# Reading a binder interface one mutation at a time

The target is an unannotated protein from Actinomycetes, and the sequence shown may be one domain of it.

Target sequence: MHQTSQDLPPQVGVVVAYSGADDETARSVAMHISFADPLYLAREDVPADEVEKERQIVTEITRQEGKPEAQIDKIVEGRLSAFYKQVALLEQDYARDDKQKVSKVLSDAGLKVSGFARFKVGA

Starting binder: EVYIAFYLDDGEKVIIIGWRDEDIYEIMVELVKRMEEGKVKLPKEILKKIFKKLLKLLKKEKKKKK

The two are predicted to dock like this:
């Protein structure tokens, strides 16, 4: 994505603030952020009103699919879990190795991320 | 990819990445712009330190282009 030609997607920059000694892993996590586009650091950082909006959306989708009312709560909780895995960095599967979560990659490397930002360049 | 990295005064570290060498200056300029607009969601203490370092680096890059 961020390695595309000049005439394709816009350029993306990533900034990561962190502590720990493993700078190479921190760089790899920054590249992950460029690809995976998380919006929040931790699931606890997702605003409650955004979670409730998503819950209402996935509940309505689940009902429109004709799922039995008795199954809706379980299906909705599964869809919310997937939502957190999309938007929260620490919940994401690692782009380089989807058998590991980003949180585990960071902890194994002795790294703590204080924050990050992803932004378009030249737009 | 290309990157710059630096230490903050308190031992925290920052890495900034992009895709091409000629884009590093533009990346720093864009980040400074977004910081000035309040569009970067980092802790305020860290933002202040990053902003200071970026302005210093931008001066250095401007000198190189002369």
């Amino acid at each position: 994505m961020h390695q595309t030609s000049q005439d394709l997607p816009p350029q993306v920059g990533v900034v990561v603030a962190y502590s720990g000694a493993d700078d190479e892993t921190a760089r790899s996590v920054a590249m992950h952020i460029s690809f995976a586009d998380p919006l929040y650091l931790a699931r606890e950082d997702v605003p409650a009103d955004e979670v409730e909006k998503e819950r209402q959306i996935v509940t309505e989708i689940t009902r429109q699919e004709g799922k039995p009312e008795a199954q809706i709560d379980k299906i909705v909780e599964g869809r919310l879990s997937a939502f957190y895995k999309q938007v929260a960095l620490l919940e994401q599967d690692y782009a380089r190795d989807d058998k590991q979560k980003v949180s585990k990659v960071l902890s194994d490397a002795g790294l703590k991320v204080s924050g990050f930002a992803r932004f378009k360049v030249g737009a | 990819e290309v990157y710059i990295a630096f230490y903050l005064d308190d031992g925290e570290k920052v890495i900034i990445i992009g895709w091409r060498d000629e884009d590093i200056y533009e990346i720093m300029v864009e980040l400074v712009k977004r910081m000035e607009e309040g569009k970067v969601k980092l802790p305020k203490e860290i933002l202040k330190k990053i902003f200071k370092k970026l302005l210093k680096l931008l001066k250095k890059e401007k000198k190189k282009k002369k």

The structures described here, and every effect on binding, were computed by predicting the complex and scoring its interface; nothing was measured in a lab.

## The second strand and the loop after it

Ile15→Val left the design a stronger predicted binder than the incumbent, the best design so far, which here was the starting one. Residue 15 lies on the binder's second strand, where its backbone hydrogen-bonds with the backbone of the target's Val16. That pairing survived. The isoleucine side chain had rested against the target's Val16, Tyr18 and Arg27; valine kept the last two. Elsewhere, binder Glu1 lost a salt bridge to the target's Arg27, and binder Trp19 reached the target's Met31. Valine is smaller but still greasy, which may suit this spot, though the contacts alone don't explain the gain. Val15 was carried forward.

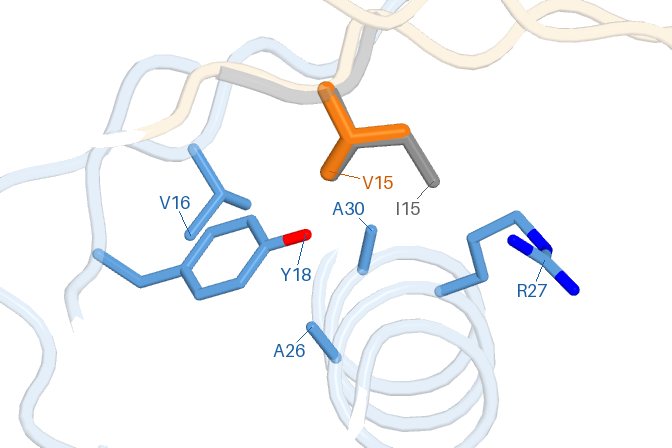
Ile15→Val beside the target's Val16, Tyr18, Ala26, Arg27 and Ala30, with the old side chain in gray, the new one in orange and the target's residues in blue. The close-ups each come from a single predicted structure, whose polar contacts are dashed; some don't hold up in repeat predictions, and the text doesn't count them.

The Asp23→Tyr mutant looked like a worse binder than the incumbent in the predictions. Asp23 sits in the loop between the second strand and the first helix, and it had hydrogen-bonded to the target's Gln11. Tyrosine instead lay against the target's Leu8 and Gln11, with no hydrogen bond recorded. Its larger surface probably didn't make up for the lost polar contact. Asp23 stayed.

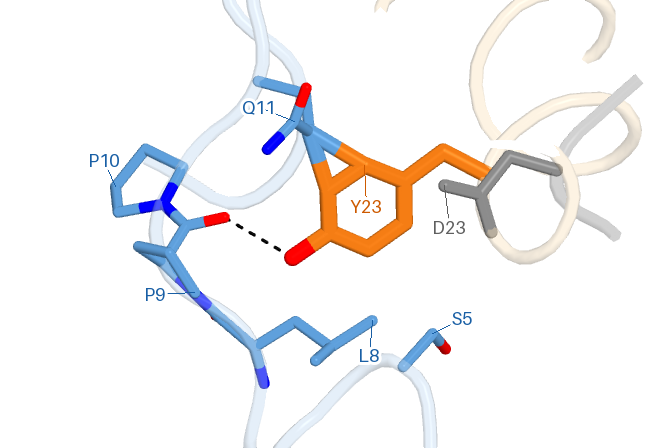
Asp23→Tyr near the target's Ser5, Leu8, Pro9, Pro10 and Gln11.

## The first helix and the middle of the second strand

What happened to predicted binding with Leu31→Lys was that it went down sharply. Leu31, on the binder's first helix, had nestled against the target's Val15 and Phe119, both greasy side chains. With lysine there, the model could no longer place the residue reliably against the target. A likely reason is that a positive charge is poorly matched to such greasy surroundings. The incumbent kept its leucine.

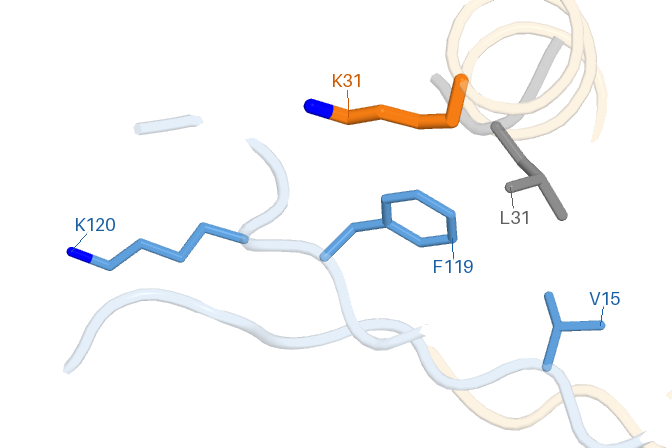
Leu31→Lys near the target's Val15, Phe119 and Lys120.

Ile17→Ala left the design a stronger predicted binder. Position 17 is on the second strand, and its backbone pairs with the backbone of the target's Val14. That pairing held, while the side chain's contacts with the target's Ala30 and Met31 disappeared. Nearby residues changed partners: binder Trp19 now met the target's Val14 and Ala30, and binder Glu1 regained its salt bridge to Arg27 while leaving Met31. Perhaps the smaller side chain made room for these neighbors. Ala17 joined Val15 in the new incumbent.

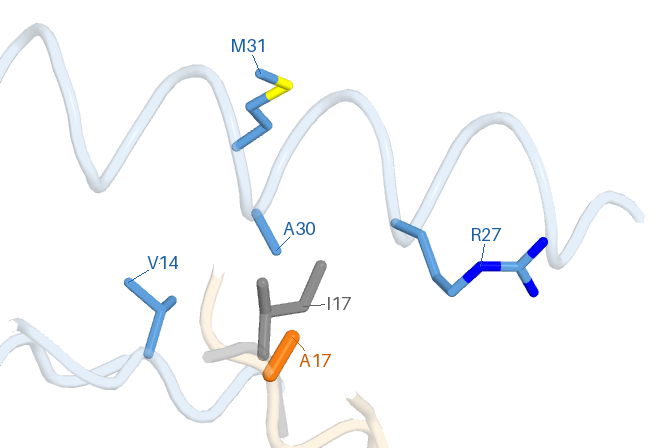
Ile17→Ala near the target's Val14, Arg27, Ala30 and Met31.

The mutant combining Glu1→Gln, Ala17→Gln, Pro43→Ile and Ile46→Val looked like a far worse binder than the incumbent, as predicted. Gln1 lost the salt bridge to the target's Arg27 and only grazed Met31. Gln17 kept its backbone pairing with Val14. Ile43, in the loop before the second helix, gained contact with the target's Val15 and Gly115, while Val46, on that helix, merely brushed the target's Ala17. The whole binder also shifted, and Trp19 lost its contacts with Val14, Ala30 and Met31. Losing the charge at position 1 may have contributed, but the four mutations can't be separated. None was kept.

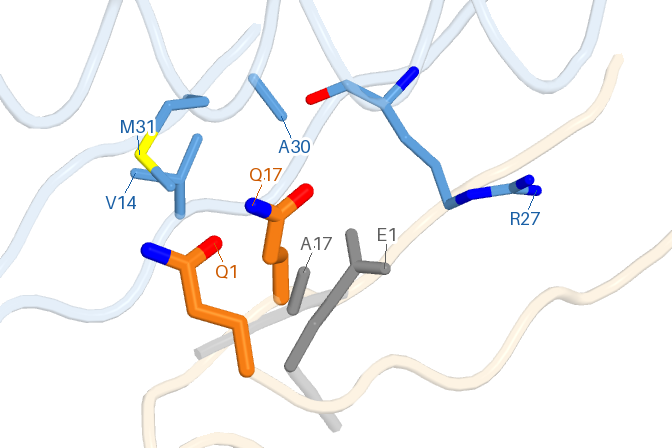
Glu1→Gln and Ala17→Gln near the target's Val14, Arg27, Ala30 and Met31.

Another mutant carried Glu12→Asp, Ile16→Tyr, Ile27→Thr and Leu42→Glu, and what happened to its predicted binding was that it fell steeply. In the incumbent, Glu12 hydrogen-bonded to the target's Ser114 and Ile16 touched Val15, both from the second strand. Ile27, on the first helix, covered Phe119 and Val121, and Leu42, in the loop after that helix, covered Gly115 and Phe116. None of the four replacements could be placed with confidence. Putting a negative charge at position 42, against Phe116, is one plausible problem, but the mutant doesn't show which change mattered. All four were dropped.

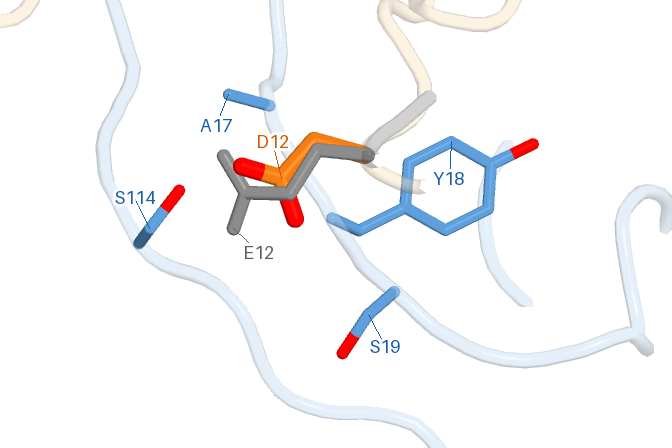
Glu12→Asp near the target's Ala17, Tyr18, Ser19 and Ser114.

## The second helix

Ile46→Lys left the design a much weaker predicted binder. Ile46, on the second helix, had rested against the target's Ala17. Lysine held no steady contact with the target, and the binder moved: Glu1 lost its salt bridge to Arg27, while Trp19 left Val14 and Ala30 for the target's Leu8 and Pro10. Exchanging a greasy side chain for a charged one probably disfavored the original placement. Isoleucine remained.

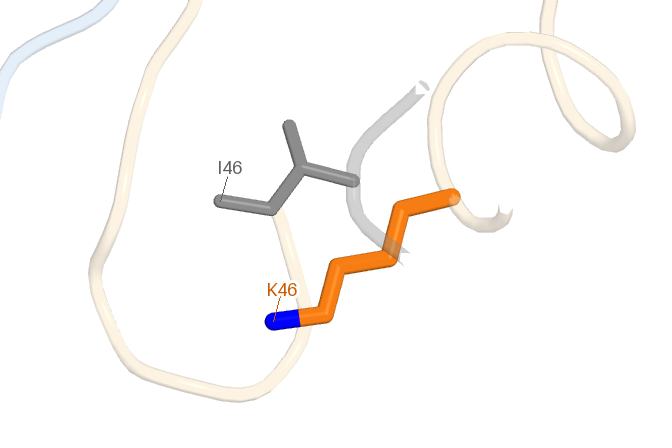
Ile46→Lys, with the old binder laid onto the new pose; no target residue is close enough to be drawn.

With Ile16→Phe, Ala17→Leu, Leu42→Phe and Ile46→Tyr together, the mutant looked like a far worse binder than the incumbent by prediction. Taken singly, the new contacts seemed respectable. Phe16 stayed on the target's Val15, Leu17 kept its backbone pairing and reached Ala30 and Met31, Phe42 added Val15 and Ala17 to its existing partners, and Tyr46 still met the target's Ala17. Yet the binder shifted, losing Glu1's salt bridge to Arg27 and Glu12's hydrogen bond to Ser114. Four larger side chains may have been too much bulk at once, though no single one can be blamed. The incumbent was unchanged.

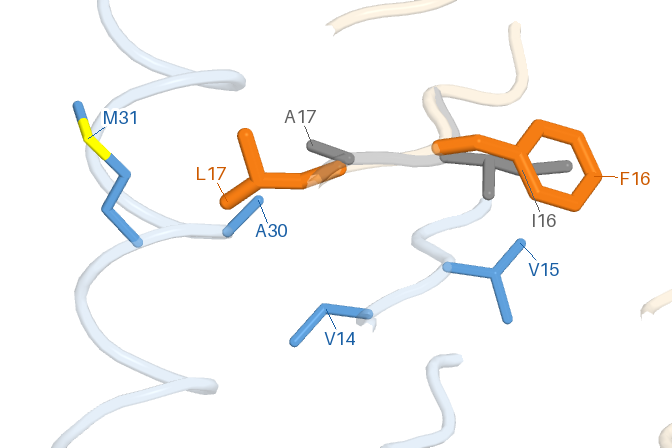
Ile16→Phe and Ala17→Leu near the target's Val14, Val15, Ala30 and Met31.

## The loop at Glu22 and the first strand

What happened to predicted binding with Glu22→Met was that it dropped a long way. Glu22 sits in the loop after the second strand. Its side chain had lain against the target's Gln11 and hydrogen-bonded to the backbone of Val12. Methionine could not be placed reliably. It is greasy and uncharged, so it probably couldn't replace glutamate's polar contact. Glu22 was retained.

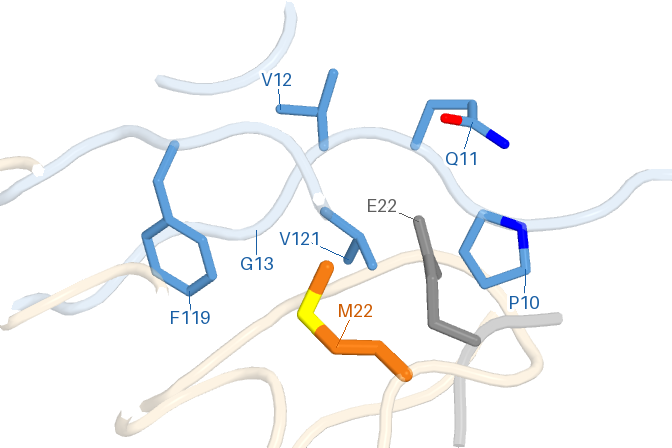
Glu22→Met near the target's Pro10, Gln11, Val12, Gly13, Phe119 and Val121.

Tyr3→Phe, Ile16→Tyr, Ala17→Ser and Arg20→Trp, made together, left the design a far weaker predicted binder. Tyr3, on the first strand, had touched the target's Arg27, and Ile16 had covered Val15. Ala17 had paired through its backbone with Val14, while Arg20, in the loop, had rested on Pro9 and used its own backbone to hydrogen-bond to Gln11. No replacement had a dependable position in the model. With four changes and no clear placement, the contacts can't identify the cause. The incumbent stood.

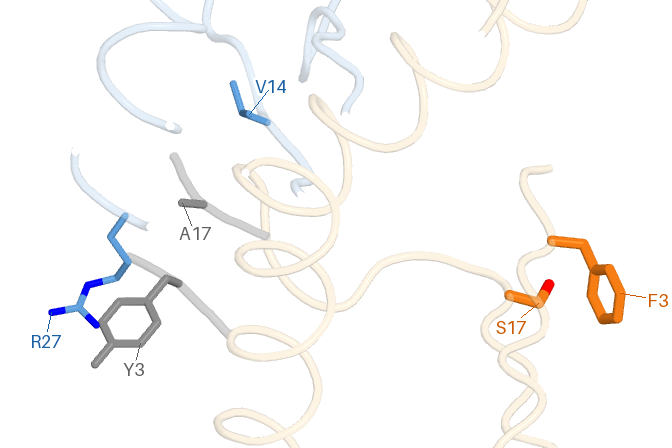
Tyr3→Phe and Ala17→Ser near the target's Val14 and Arg27, with the mutant laid onto the earlier design's pose.

On its own, the Tyr3→Phe mutant looked like neither a better nor a worse binder than the incumbent in the predictions. Phe3 kept contact with the target's Arg27 and added Met31. Glu1 lost its salt bridge to Arg27 but met Met31, Glu12 lost its hydrogen bond to Ser114, and Trp19 gained one to Ser34. Both side chains are aromatic, which probably matters more here than tyrosine's hydroxyl. This mutation alone therefore doesn't account for the drop in the previous mutant. Tyr3 stayed in the incumbent.

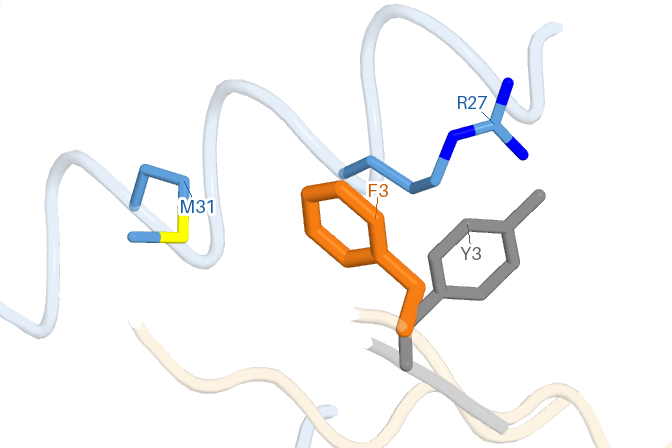
Tyr3→Phe near the target's Arg27 and Met31.

## The first helix and the loop that follows

What happened to predicted binding with Leu31→Phe was that it went down by a large margin. Phenylalanine kept leucine's contacts with the target's Val15 and Phe119 and added Ala17. Farther away, Glu1 lost its salt bridge to Arg27, and Trp19 let go of Val14 and Ala30. The larger ring may fit poorly here, but the local contacts don't show a clear fault. Leucine was kept.

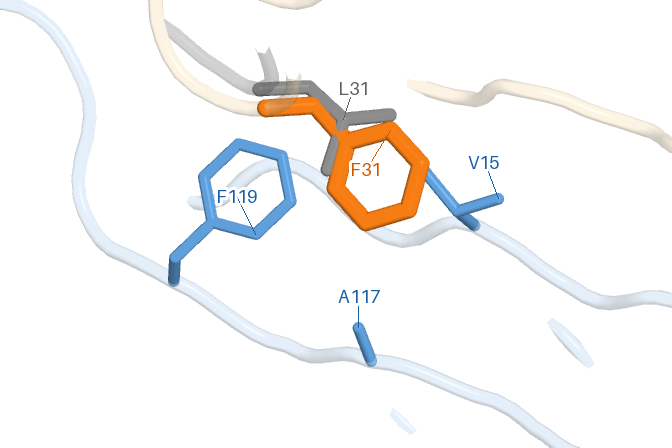
Leu31→Phe near the target's Val15, Ala17 and Phe119.

Leu42→Ala left the design a much weaker predicted binder. Leu42, in the loop between the two helices, had covered the target's Gly115 and Phe116. Alanine could not be placed there with confidence. It is greasy too, but small, so it probably offers too little surface to cover that patch. The incumbent kept Leu42.

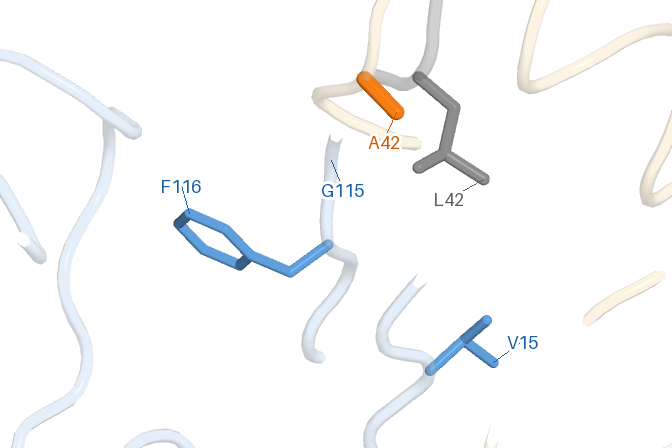
Leu42→Ala near the target's Val15, Gly115 and Phe116.

## The chain start and the two loops

The mutant with Glu1→Lys, Tyr3→Ser, Glu22→Val and Glu26→Gln looked like a far worse binder than the incumbent, again by prediction. Lys1 lost the salt bridge to the target's Arg27 and leaned on Met31. Ser3 only skimmed Arg27, and Val22 found no lasting contact with the target. Gln26, on the first helix, still touched Val121. Trp19 moved from Val14, Ala30 and Met31 to Phe119 and Val121. Lysine and arginine are both positive, so the change at position 1 may have hurt, but the mutations weren't separated here. All were discarded.

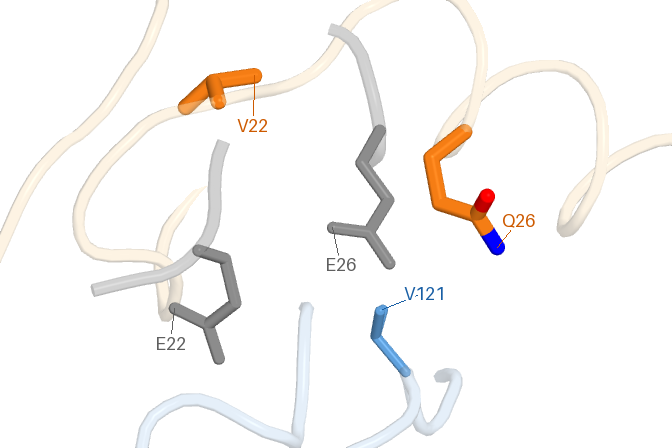
Glu22→Val and Glu26→Gln near the target's Val121, with the old binder laid onto the new pose.

Gly18→Leu, Trp19→Glu, Lys41→Pro and Leu42→Met were also made together, and what happened to predicted binding was that it went up. Leu18, at the end of the second strand, now rested on the target's Gln11, where glycine had only grazed Val12. Glu19 gave up tryptophan's contacts with Val14, Ala30, Met31 and Ser34, but its backbone hydrogen-bonded to Gln11. Pro41 met Tyr40 and Phe116 and paired with Phe116 backbone to backbone. Met42 covered Val15, Ala17, Gly115 and Phe116 on the target. Glu1's salt bridge to Arg27 was lost. The broader greasy contact around Phe116 may have helped, but the gain belongs to the set. All four entered the incumbent.

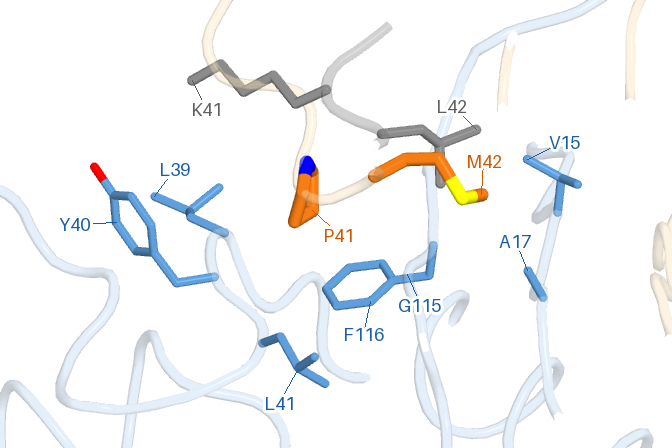
Lys41→Pro and Leu42→Met near the target's Val15, Ala17, Leu39, Tyr40, Leu41, Gly115 and Phe116.

Met42→Arg left the design a far weaker predicted binder. Arginine lost all four of methionine's contacts and only brushed the target's Tyr40. Other contacts went too: Glu12 with Tyr18, Leu18 with Gln11, and Glu30 with Phe119. A charged side chain is probably a poor substitute for a greasy one against this patch. Met42 stayed.

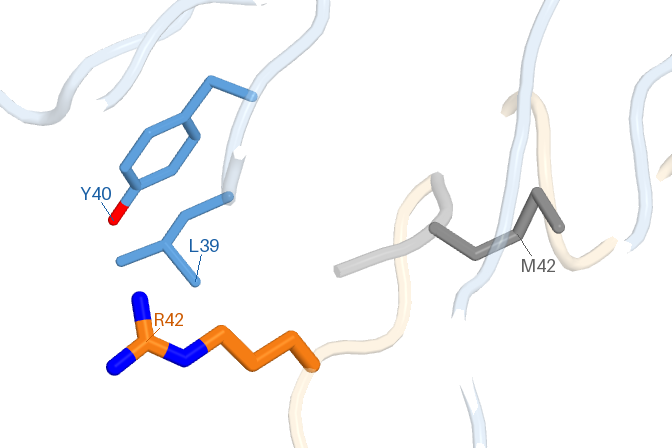
Met42→Arg near the target's Leu39 and Tyr40, with the old binder laid onto the new pose.

## The assembled interface

The best design overall was the one carrying Ile15→Val, Ile17→Ala, Gly18→Leu, Trp19→Glu, Lys41→Pro and Leu42→Met. It was predicted to bind far better than the starting design.

Final binder: EVYIAFYLDDGEKVVIALERDEDIYEIMVELVKRMEEGKVPMPKEILKKIFKKLLKLLKKEKKKKK

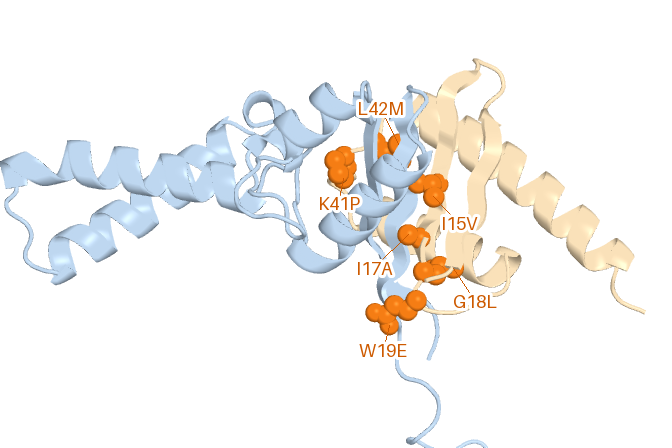
The whole final complex, with the target in pale blue, the binder in pale orange and the side chains that differ from the start as orange spheres.

## What this target wants from a binder

The predictions favor a second strand that pairs with the target's Val14, Val16 and Tyr18 through its backbone, with modest side chains along it. Valine beat isoleucine at position 15, and alanine beat it at 17. Glutamine, leucine and serine at 17 appeared only in combinations that did badly, so their own effects are unknown.

The greasy patch formed by the target's Val15, Gly115, Phe116 and Phe119 needs greasy side chains of the right size. Leucine is favored at position 31, where both lysine and phenylalanine did far worse. Position 42 wants leucine or methionine; alanine and arginine each failed there alone. Isoleucine at 46 is also favored over lysine, even though its direct contact is small.

Near the target's Gln11, the loop favors acidic residues: glutamate at 22 over methionine, and aspartate at 23 over tyrosine. Beside Arg27, position 3 accepts either tyrosine or phenylalanine. Glutamate at position 1 can form a salt bridge with Arg27, but the best design lacks that bridge, so it doesn't seem essential.

Leu18, Glu19 and Pro41 are reasonable choices with less certain support, because they arrived together with Met42. The clearest things to avoid are a positive charge at positions 31, 42 or 46, too small a side chain at 42, and the loss of glutamate at 22.